Q: An arginine on one helix of the target meets two aspartates, a phenylalanine and a leucine from a nanobody. The target is tRNA (cytidine(56)-2'-O)-methyltransferase from Methanocella arvoryzae, and the nanobody is the starting binder.

Target: MQDIVILRLGHRPERDARVTTHVGLTARALGAKGMLLTTDDKSVAESIQRVAAAWGGDFWVRAGVSYRSEIRQWKEKGGFVVHLTMYGINLPGCLEQIQEQFKGRGVMIIVGAEKVPGDIYGLADYNVAVGNQPHSEIAALALFMDKLQEGKSLMHEFKGGELKIIPSEHGKSVVKNR

Starting binder: QVQLQESGGGLVQPGSSLRLSCAASGFTFEEYFMHWVRQAPGKGPEWVSIIFDDGSLTNYATSVKGRFSISRDNPSKTLYLQMNSLRPEDSAVYYCARAPEEYSVGAPPLEYFDYRGQGTQVTVSS

Here is the predicted structure of the unmutated complex.
């Protein structure tokens, strides 16, 4: 499977900490390699790293990055860019093309907070709506990632965690790996 | 003040080529990504192409990919659009443009670009 990386734009530490943390946790749970955060908010990165330490995997977060530099580097190594926006082409109309690109190229998924740079629409290879209606960027990310991976997004393994869930019909079951 | 002045349009036959130019002044041109946008009569603006601030990467609308080529010369503060294999559907006023620093995700996009020139007319007719 090719790499999936999130680029979170426009994060405001005093207003978006919970939402941005859940963007990162959703990306991790659905098989992304990491999240780039343009705002230098170390507390969000630390919160996500604590989850990774407890539950496993190698998901990384880098805060304070330049979107111009990160998009340039991603495209230069052969990756492509998807921008999730309610103004984009609705996912059913572009999914097959995007899935075909993903067979040979890593994808950077841009998820914006309240404001984003105007250049993003031209920088993205695909501007994609998950429905052309206002709703949660977390929901848009989750649905897009699952469709992109053809329903396999829930099957990722998370190695090296301190804890492991044992699925249970009627309760909570967790074991320590150390 | 930010100024952008397009030139190079004209009346041509299908299959012809044209090269558009855009002279920029009043801002640090080499620090901005630049775009071409076109607008046909009675239609909304259509994004055509972007070029990175250093010219290292480009992107194109599907309708022009393979036929149009964007380039820039930062010392002369000039943006170019080479248009090959022109079709009647390419007829429009062409604008070079600079995107706003910030764009509100939830707001309807009445005007996508804050800064653009007067435009140059391209007419492709049989």
């Amino acid at each position: 499977m090719q790499d999936i990386v999130i680029l979170r734009l426009g994060h405001r530490p005093e207003r978006d900490a919970r939402v941005t943390t859940h963007v990162g946790l959703t990306a991790r749970a659905l098989g992304a390699k990491g999240m780039l955060l343009t705002t230098d908010d170390k507390s969000v990165a630390e919160s996500i790293q604590r989850v990774a330490a407890a539950w496993g995997g190698d998901f990384w977060v880098r805060a304070g990055v330049s979107y111009r530099s990160e998009i340039r580097q991603w495209k230069e190594k052969g990756g492509f860019v998807v921008h999730l926006t309610m103004y984009g082409i609705n996912l059913p109309g572009c999914l097959e093309q995007i899935q075909e690109q993903f067979k040979g190229r890593g994808v950077m998924i841009i998820v914006g907070a309240e404001k984003v740079p105007g250049d993003i629409y031209g920088l993205a290879d695909y501007n994609v709506a998950v429905g052309n209606q206002p709703h949660s960027e977390i929901a848009a990310l989750a649905l897009f990632m699952d469709k992109l991976q053809e329903g396999k997004s829930l099957m990722h393994e998370f190695k090296g965690g301190e804890l492991k869930i044992i699925p249970s019909e009627h309760g909570k079951s967790v074991v320590k790996n150390r | 003040q930010v100024q952008l002045q397009e030139s190079g349009g004209g009346l041509v036959q299908p299959g012809s080529s044209l090269r558009l130019s855009c002279a920029a002044s009043g801002f640090t041109f080499e620090e901005y990504f630049m775009h071409w946008v076109r607008q046909a009569p009675g239609k909304g603006p259509e994004w055509v192409s972007i070029i990175f601030d250093d010219g290292s990467l480009t992107n194109y609308a599907t309708s022009v990919k393979g036929r149009f080529s964007i380039s820039r010369d930062n010392p002369s503060k000039t943006l170019y659009l080479q248009m090959n294999s022109l079709r009647p559907e390419d007829s429009a006023v062409y604008y070079c443009a600079r995107a706003p620093e910030e764009y509100s995700v939830g707001a309807p996009p009445l005007e996508y670009f804050d800064y653009r020139g007067q435009g140059t007319q391209v007419t492709v007719s049989s």

How are its mutants compared?

A: Structures are computed rather than measured, as is every verdict on whether a swap helps, hurts or leaves binding alone. Each mutant is made from the best design so far, the reference, and compared with it. Numbering runs sequentially along each chain, with no antibody scheme.

Q: Is the V105A mutant going to bind the target worse?

A: No, about equally in the prediction, so the reference stays. In the binder's CDR3, V105 rests against target E114, K115 and V116. Alanine reaches only E114 but keeps the backbone hydrogen bond to it, which may matter more than the side chain.

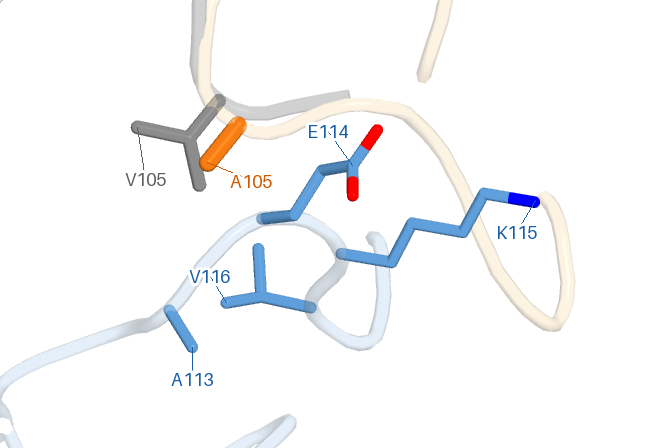
Binder V105A beside target A113, E114, K115 and V116, with the old side chain gray, the new one orange and target residues blue. Here and below, any dashes link polar atoms that lie close in one sampled model; the text follows the consensus of the predictions, so the two can differ.

Q: What does A99P/G106S/A107G do to binding?

A: It greatly weakens predicted binding and is dropped. In the reference CDR3, A99 lies against target G118 and D119, while the backbones of G106 and A107 hydrogen-bond to target Y87. The mutant cannot be placed reliably. Proline may distort the loop, but no swap is isolated.

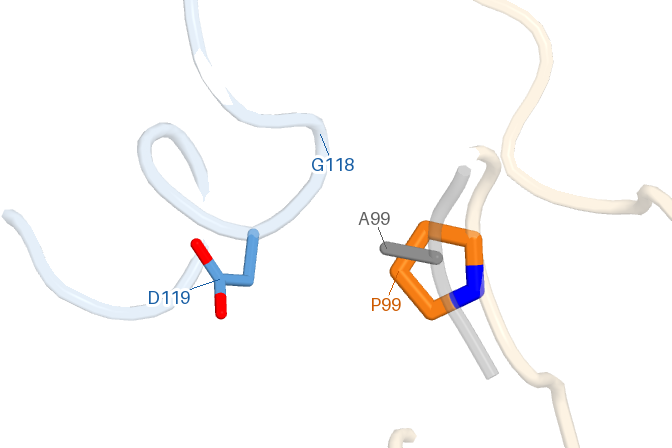
Binder A99P with target G118 and D119.

Q: Suppose D54W/V105L goes in. What happens to binding?

A: Predicted binding falls sharply, so the reference stands. Tryptophan removes the CDR2 charge that pairs with target R72, and leucine adds bulk beside target E114 to V116. Either could hurt, but the modelled complex is too uncertain to tell.

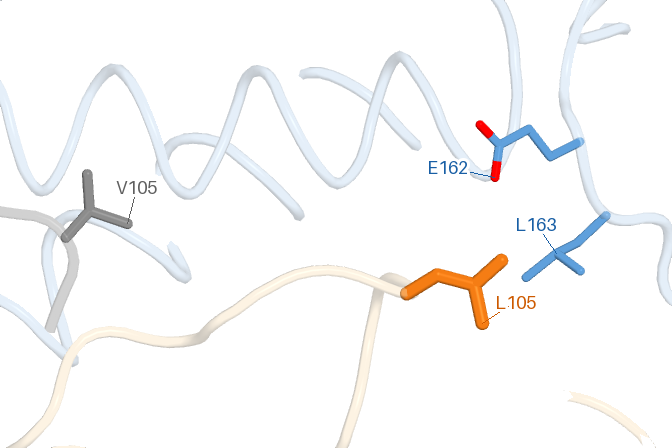
Binder V105L near target E162 and L163, with the old binder laid onto the new pose.

Q: Will D54Q/N59F bind worse?

A: Yes, far worse by the prediction, and it is set aside. Binder D54 again loses its charge, and phenylalanine cannot replace the hydrogen bonds from N59, also in CDR2, to the target backbone at G122 and A124. With no trustworthy mutant structure, those causes are inferences.

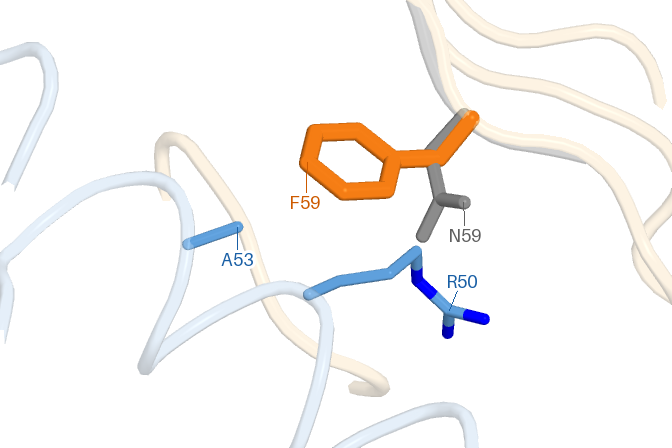
Binder N59F near target R50 and A53, with the old binder laid onto the new pose.

Q: What does E31K/A99P do?

A: It weakens computed binding severely, and neither swap is kept. E31 in CDR1 bonds to target R68 through its backbone, which lysine could also do. The new contacts are uncertain, but a second loss involving A99P casts suspicion on proline beside target G118 and D119.

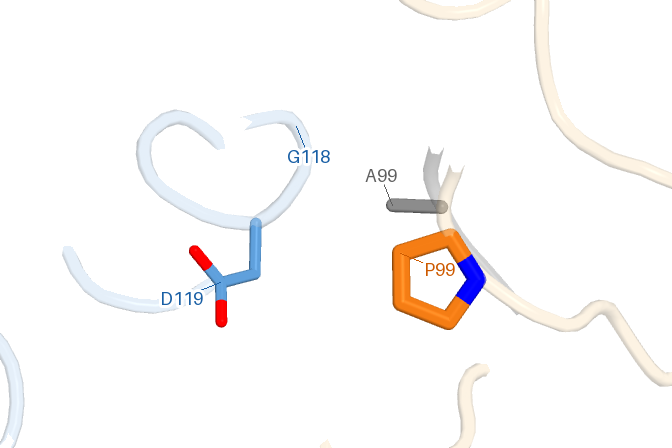
Binder A99P beside target G118 and D119.

Q: If F33R/A99Y/Y103I is introduced, what happens?

A: Binding is expected to drop steeply, leaving the reference in place. F33 in CDR1 lies against target R68, D119 and L123, so arginine might be repelled by R68. Tyrosine could crowd the space of binder A99, and isoleucine changes the residue whose backbone pairs with target V116. No dependable structure separates these possibilities.

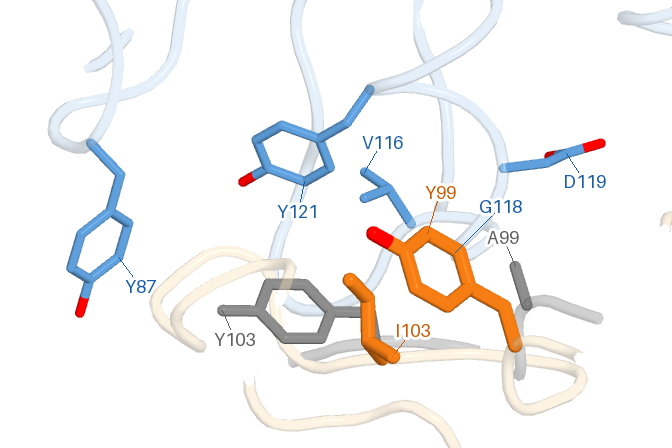
Binder Y103I and A99Y with target Y87, V116, G118, D119 and Y121.

Q: Is F52Q/V105H/G106W going to bind worse?

A: Yes, much worse in the prediction, so it is discarded. Glutamine removes a CDR2 ring that covers target R72 and L123, while the other swaps add bulk where CDR3 meets target E114 and Y87. Lost packing and crowding are both plausible, though the mutant's placement is unreliable.

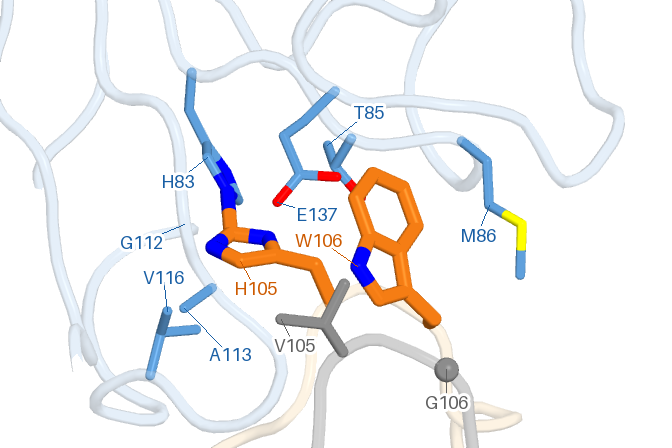
Binder V105H and G106W with target H83, T85, M86, G112, A113, V116 and E137.

Q: What does V105A/G106S do to binding?

A: It strengthens predicted binding and becomes the reference. Both positions keep their backbone hydrogen bonds, to target E114 and Y87 respectively, while alanine gives up valine's packing. Since V105A alone is neutral, serine or the combination probably supplies the gain. No new contact explains it; serine may make the loop less floppy than glycine does.

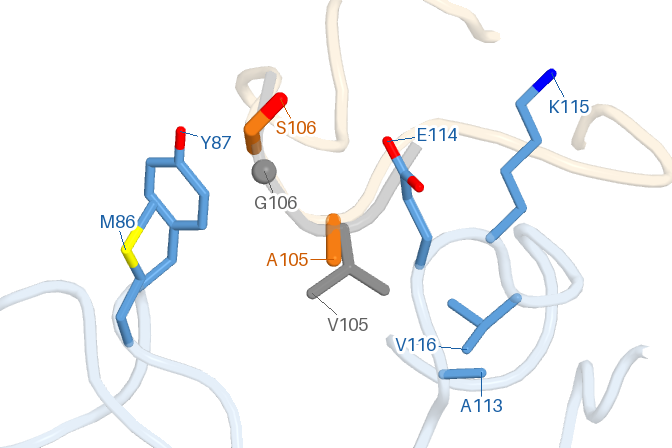
Binder V105A and G106S with target M86, Y87, A113, E114, K115 and V116.

Q: Say F33M comes next. What happens to binding?

A: Modelled binding stays put, as does the reference. Methionine touches the same target residues as phenylalanine: R68, D119 and L123. A flexible hydrophobic chain apparently substitutes for the ring, even though binder E31 loses its bond to target R68.

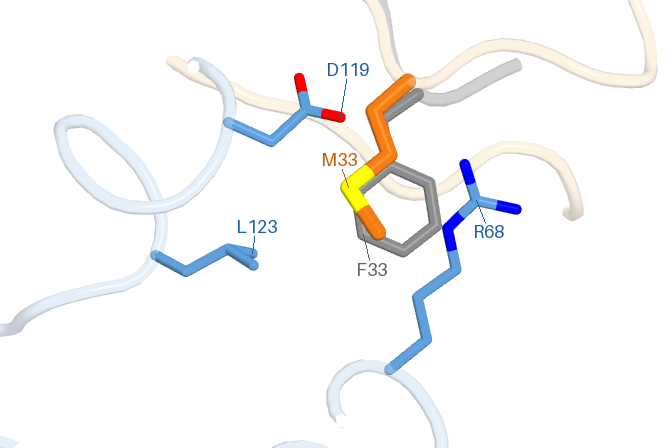
Binder F33M with target R68, D119 and L123.

Q: Will the F52E mutant bind worse?

A: Yes, it is predicted to bind far worse, so F52 stays. Glutamate forms a salt bridge with target R72 but abandons the ring's packing on R72 and L123, and binder D53 loses its own bridge to R72. This spot seems to need nonpolar coverage more than another acid beside binder D53 and D54.

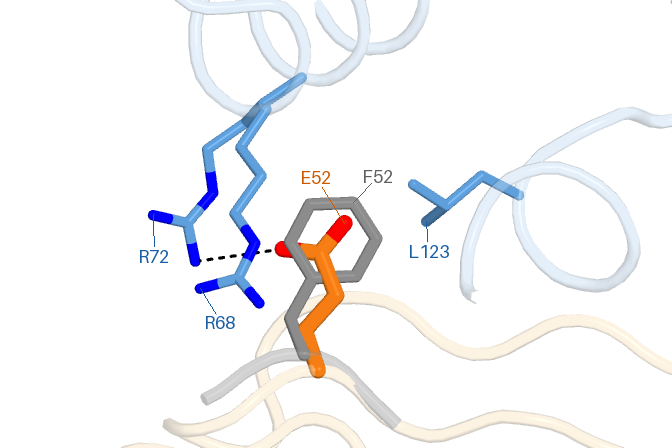
Binder F52E with target R68, R72 and L123.

Q: What does F52W/A105L do?

A: It probably weakens binding in the prediction and is not kept. Tryptophan adds target R68 and I71 to the ring's contacts, and leucine reaches target G112 and V116. Meanwhile, binder E31, D53 and L57 lose their links to target R68, R72 and K75, respectively. The larger side chains may fit at their neighbours' expense.

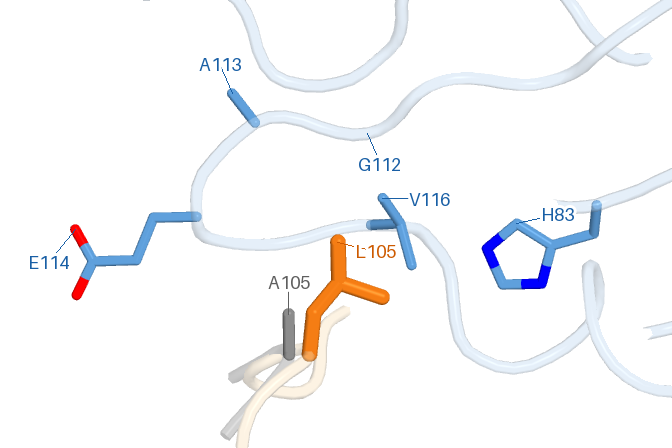
Binder A105L with target H83, G112, A113, E114 and V116.

Q: And if E101V/P108H is introduced?

A: Computed binding holds steady, and the reference is unchanged. Both CDR3 positions only graze the target beforehand, and valine remains peripheral. Histidine settles against target Y87 and Y121 and hydrogen-bonds to the latter, but binder P109 loses contact with Y87, so the changes may cancel.

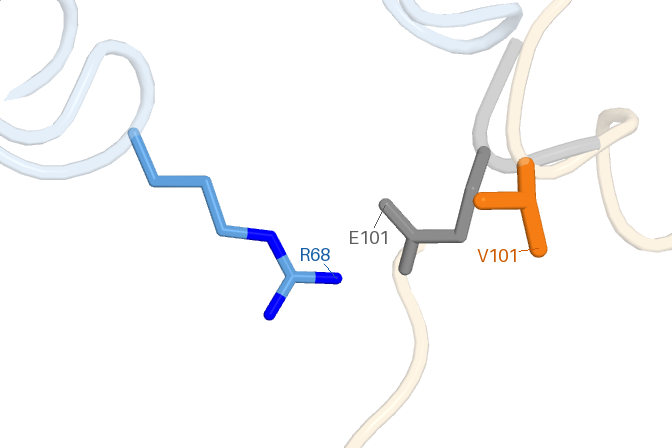
Binder E101V with target R68.

Q: Is E31K/P100G/Y103V going to bind worse?

A: No, better according to the prediction, and all three swaps are carried forward. Binder G100 and V103 pack less than their predecessors but retain the backbone bonds to target G118 and V116. Position 31 loses its bond to target R68, while binder E101 gains a salt bridge there, despite approaching the like charge of target D119. Binder Y112 also reaches target G118. CDR3 may be settling differently, but no single swap can take the credit.

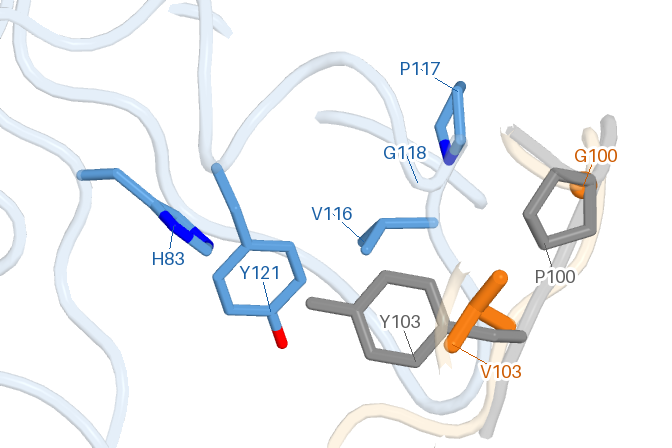
Binder Y103V and P100G with target H83, V116, P117, G118 and Y121.

Q: What does F33M do on this reference?

A: Nothing notable; predicted binding holds, and F33 stays. Methionine again preserves the contacts with target R68, D119 and L123, with some rearrangement in CDR2. Agreement across two backgrounds suggests that aromaticity is optional here.

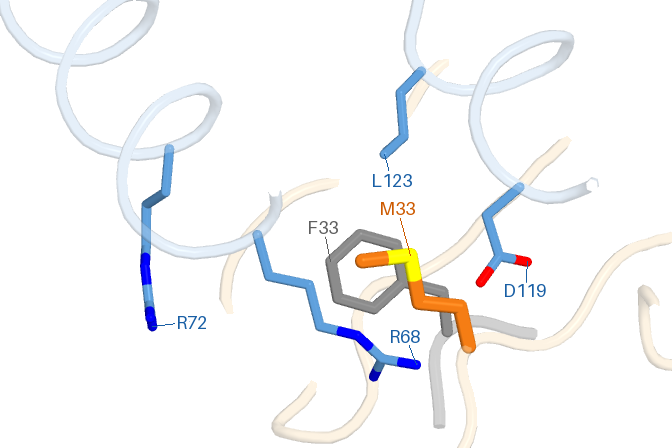
Binder F33M with target R68, R72, D119 and L123.

Q: Suppose D54W/A107V goes in. What happens?

A: Predicted binding decreases, so both swaps are dropped. Binder D54's salt bridge to target R72 disappears, and tryptophan finds no lasting contact in return. Position 107 loses its backbone bond to target Y87, although binder P108 now leans on that ring. Either loss could be responsible.

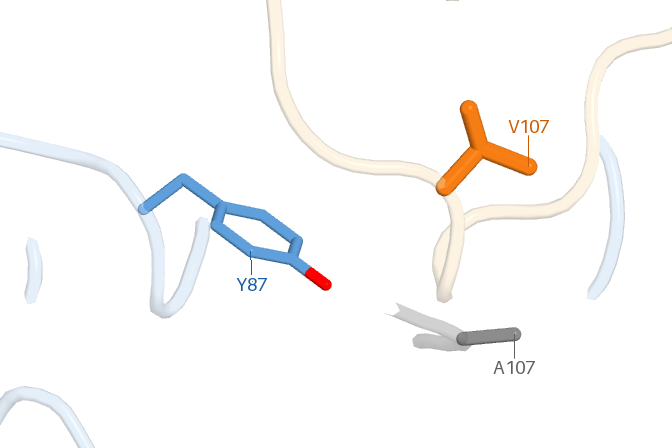
Binder A107V with target Y87, with the old binder laid onto the new pose.

Q: Will L57D/Y112F bind worse?

A: Yes, worse in the prediction, and the reference stands. L57 in CDR2 lies along target R72 and K75, whereas aspartate hardly reaches K75. In CDR3, phenylalanine keeps tyrosine's contact with target Y121 but loses G118. The swaps are not separated, though leucine may suit the long hydrocarbon stems of those basic residues better than a short acid does.

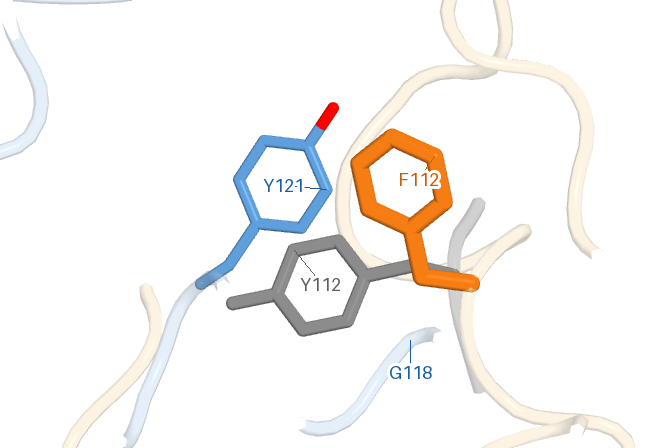
Binder Y112F with target G118 and Y121.

Q: What does E30S do to binding?

A: Nothing notable is predicted, and the swap is not kept. Neither glutamate nor serine at this CDR1 position makes a persistent target contact, which fits the indifference.

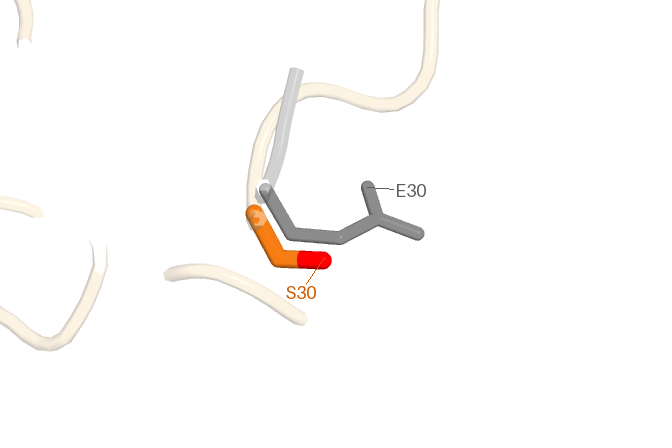
Binder E30S, with no target residue close enough to draw.

Q: If the binder takes D114P, what happens?

A: Predicted binding increases, making this the reference. Neither residue at this CDR3 position steadily touches the target, although framework W47 gains contact with target Y121. Direct contacts do not explain the result; proline may shape the base of the loop, or removing the charge may help.

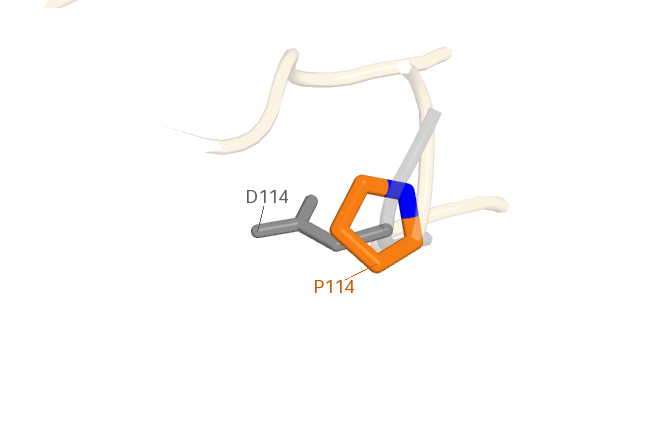
Binder D114P, with no target residue close enough to draw.

Q: Which design is best overall?

A: The one carrying E31K/P100G/Y103V/V105A/G106S/D114P. It is predicted to bind far better than the start, with a confidently modelled interface.

Its sequence: QVQLQESGGGLVQPGSSLRLSCAASGFTFEKYFMHWVRQAPGKGPEWVSIIFDDGSLTNYATSVKGRFSISRDNPSKTLYLQMNSLRPEDSAVYYCARAGEEVSASAPPLEYFPYRGQGTQVTVSS

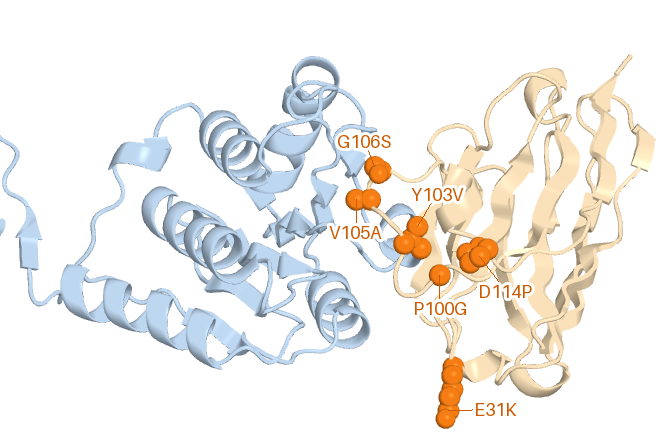
The whole final complex, with the target pale blue, the binder pale orange and side chains that differ from the start as orange spheres.

Q: So what does this target want from a binder?

A: Around target R72, the predictions favor both charge and nonpolar packing: aspartates at binder 53 and 54, phenylalanine at 52 and leucine at 57. Position 33 accepts phenylalanine or methionine. The best design also keeps hydrogen bonds from binder H35 to target D119, and from binder N59 to the target backbone at G122 and A124.

In CDR3, they favor compact residues whose backbones do the bonding: G100, V103, A105 and S106, facing target G118, V116, E114 and Y87, respectively. These go with a small A99, tyrosine at 112 against target G118 and Y121, and proline at 114.

The clearest thing to avoid is trading binder F52's ring for an acid. On weaker evidence from combined swaps, the predictions also disfavor proline or bulk at 99, large residues at 105 and 106, and replacing D54, L57, N59 or A107.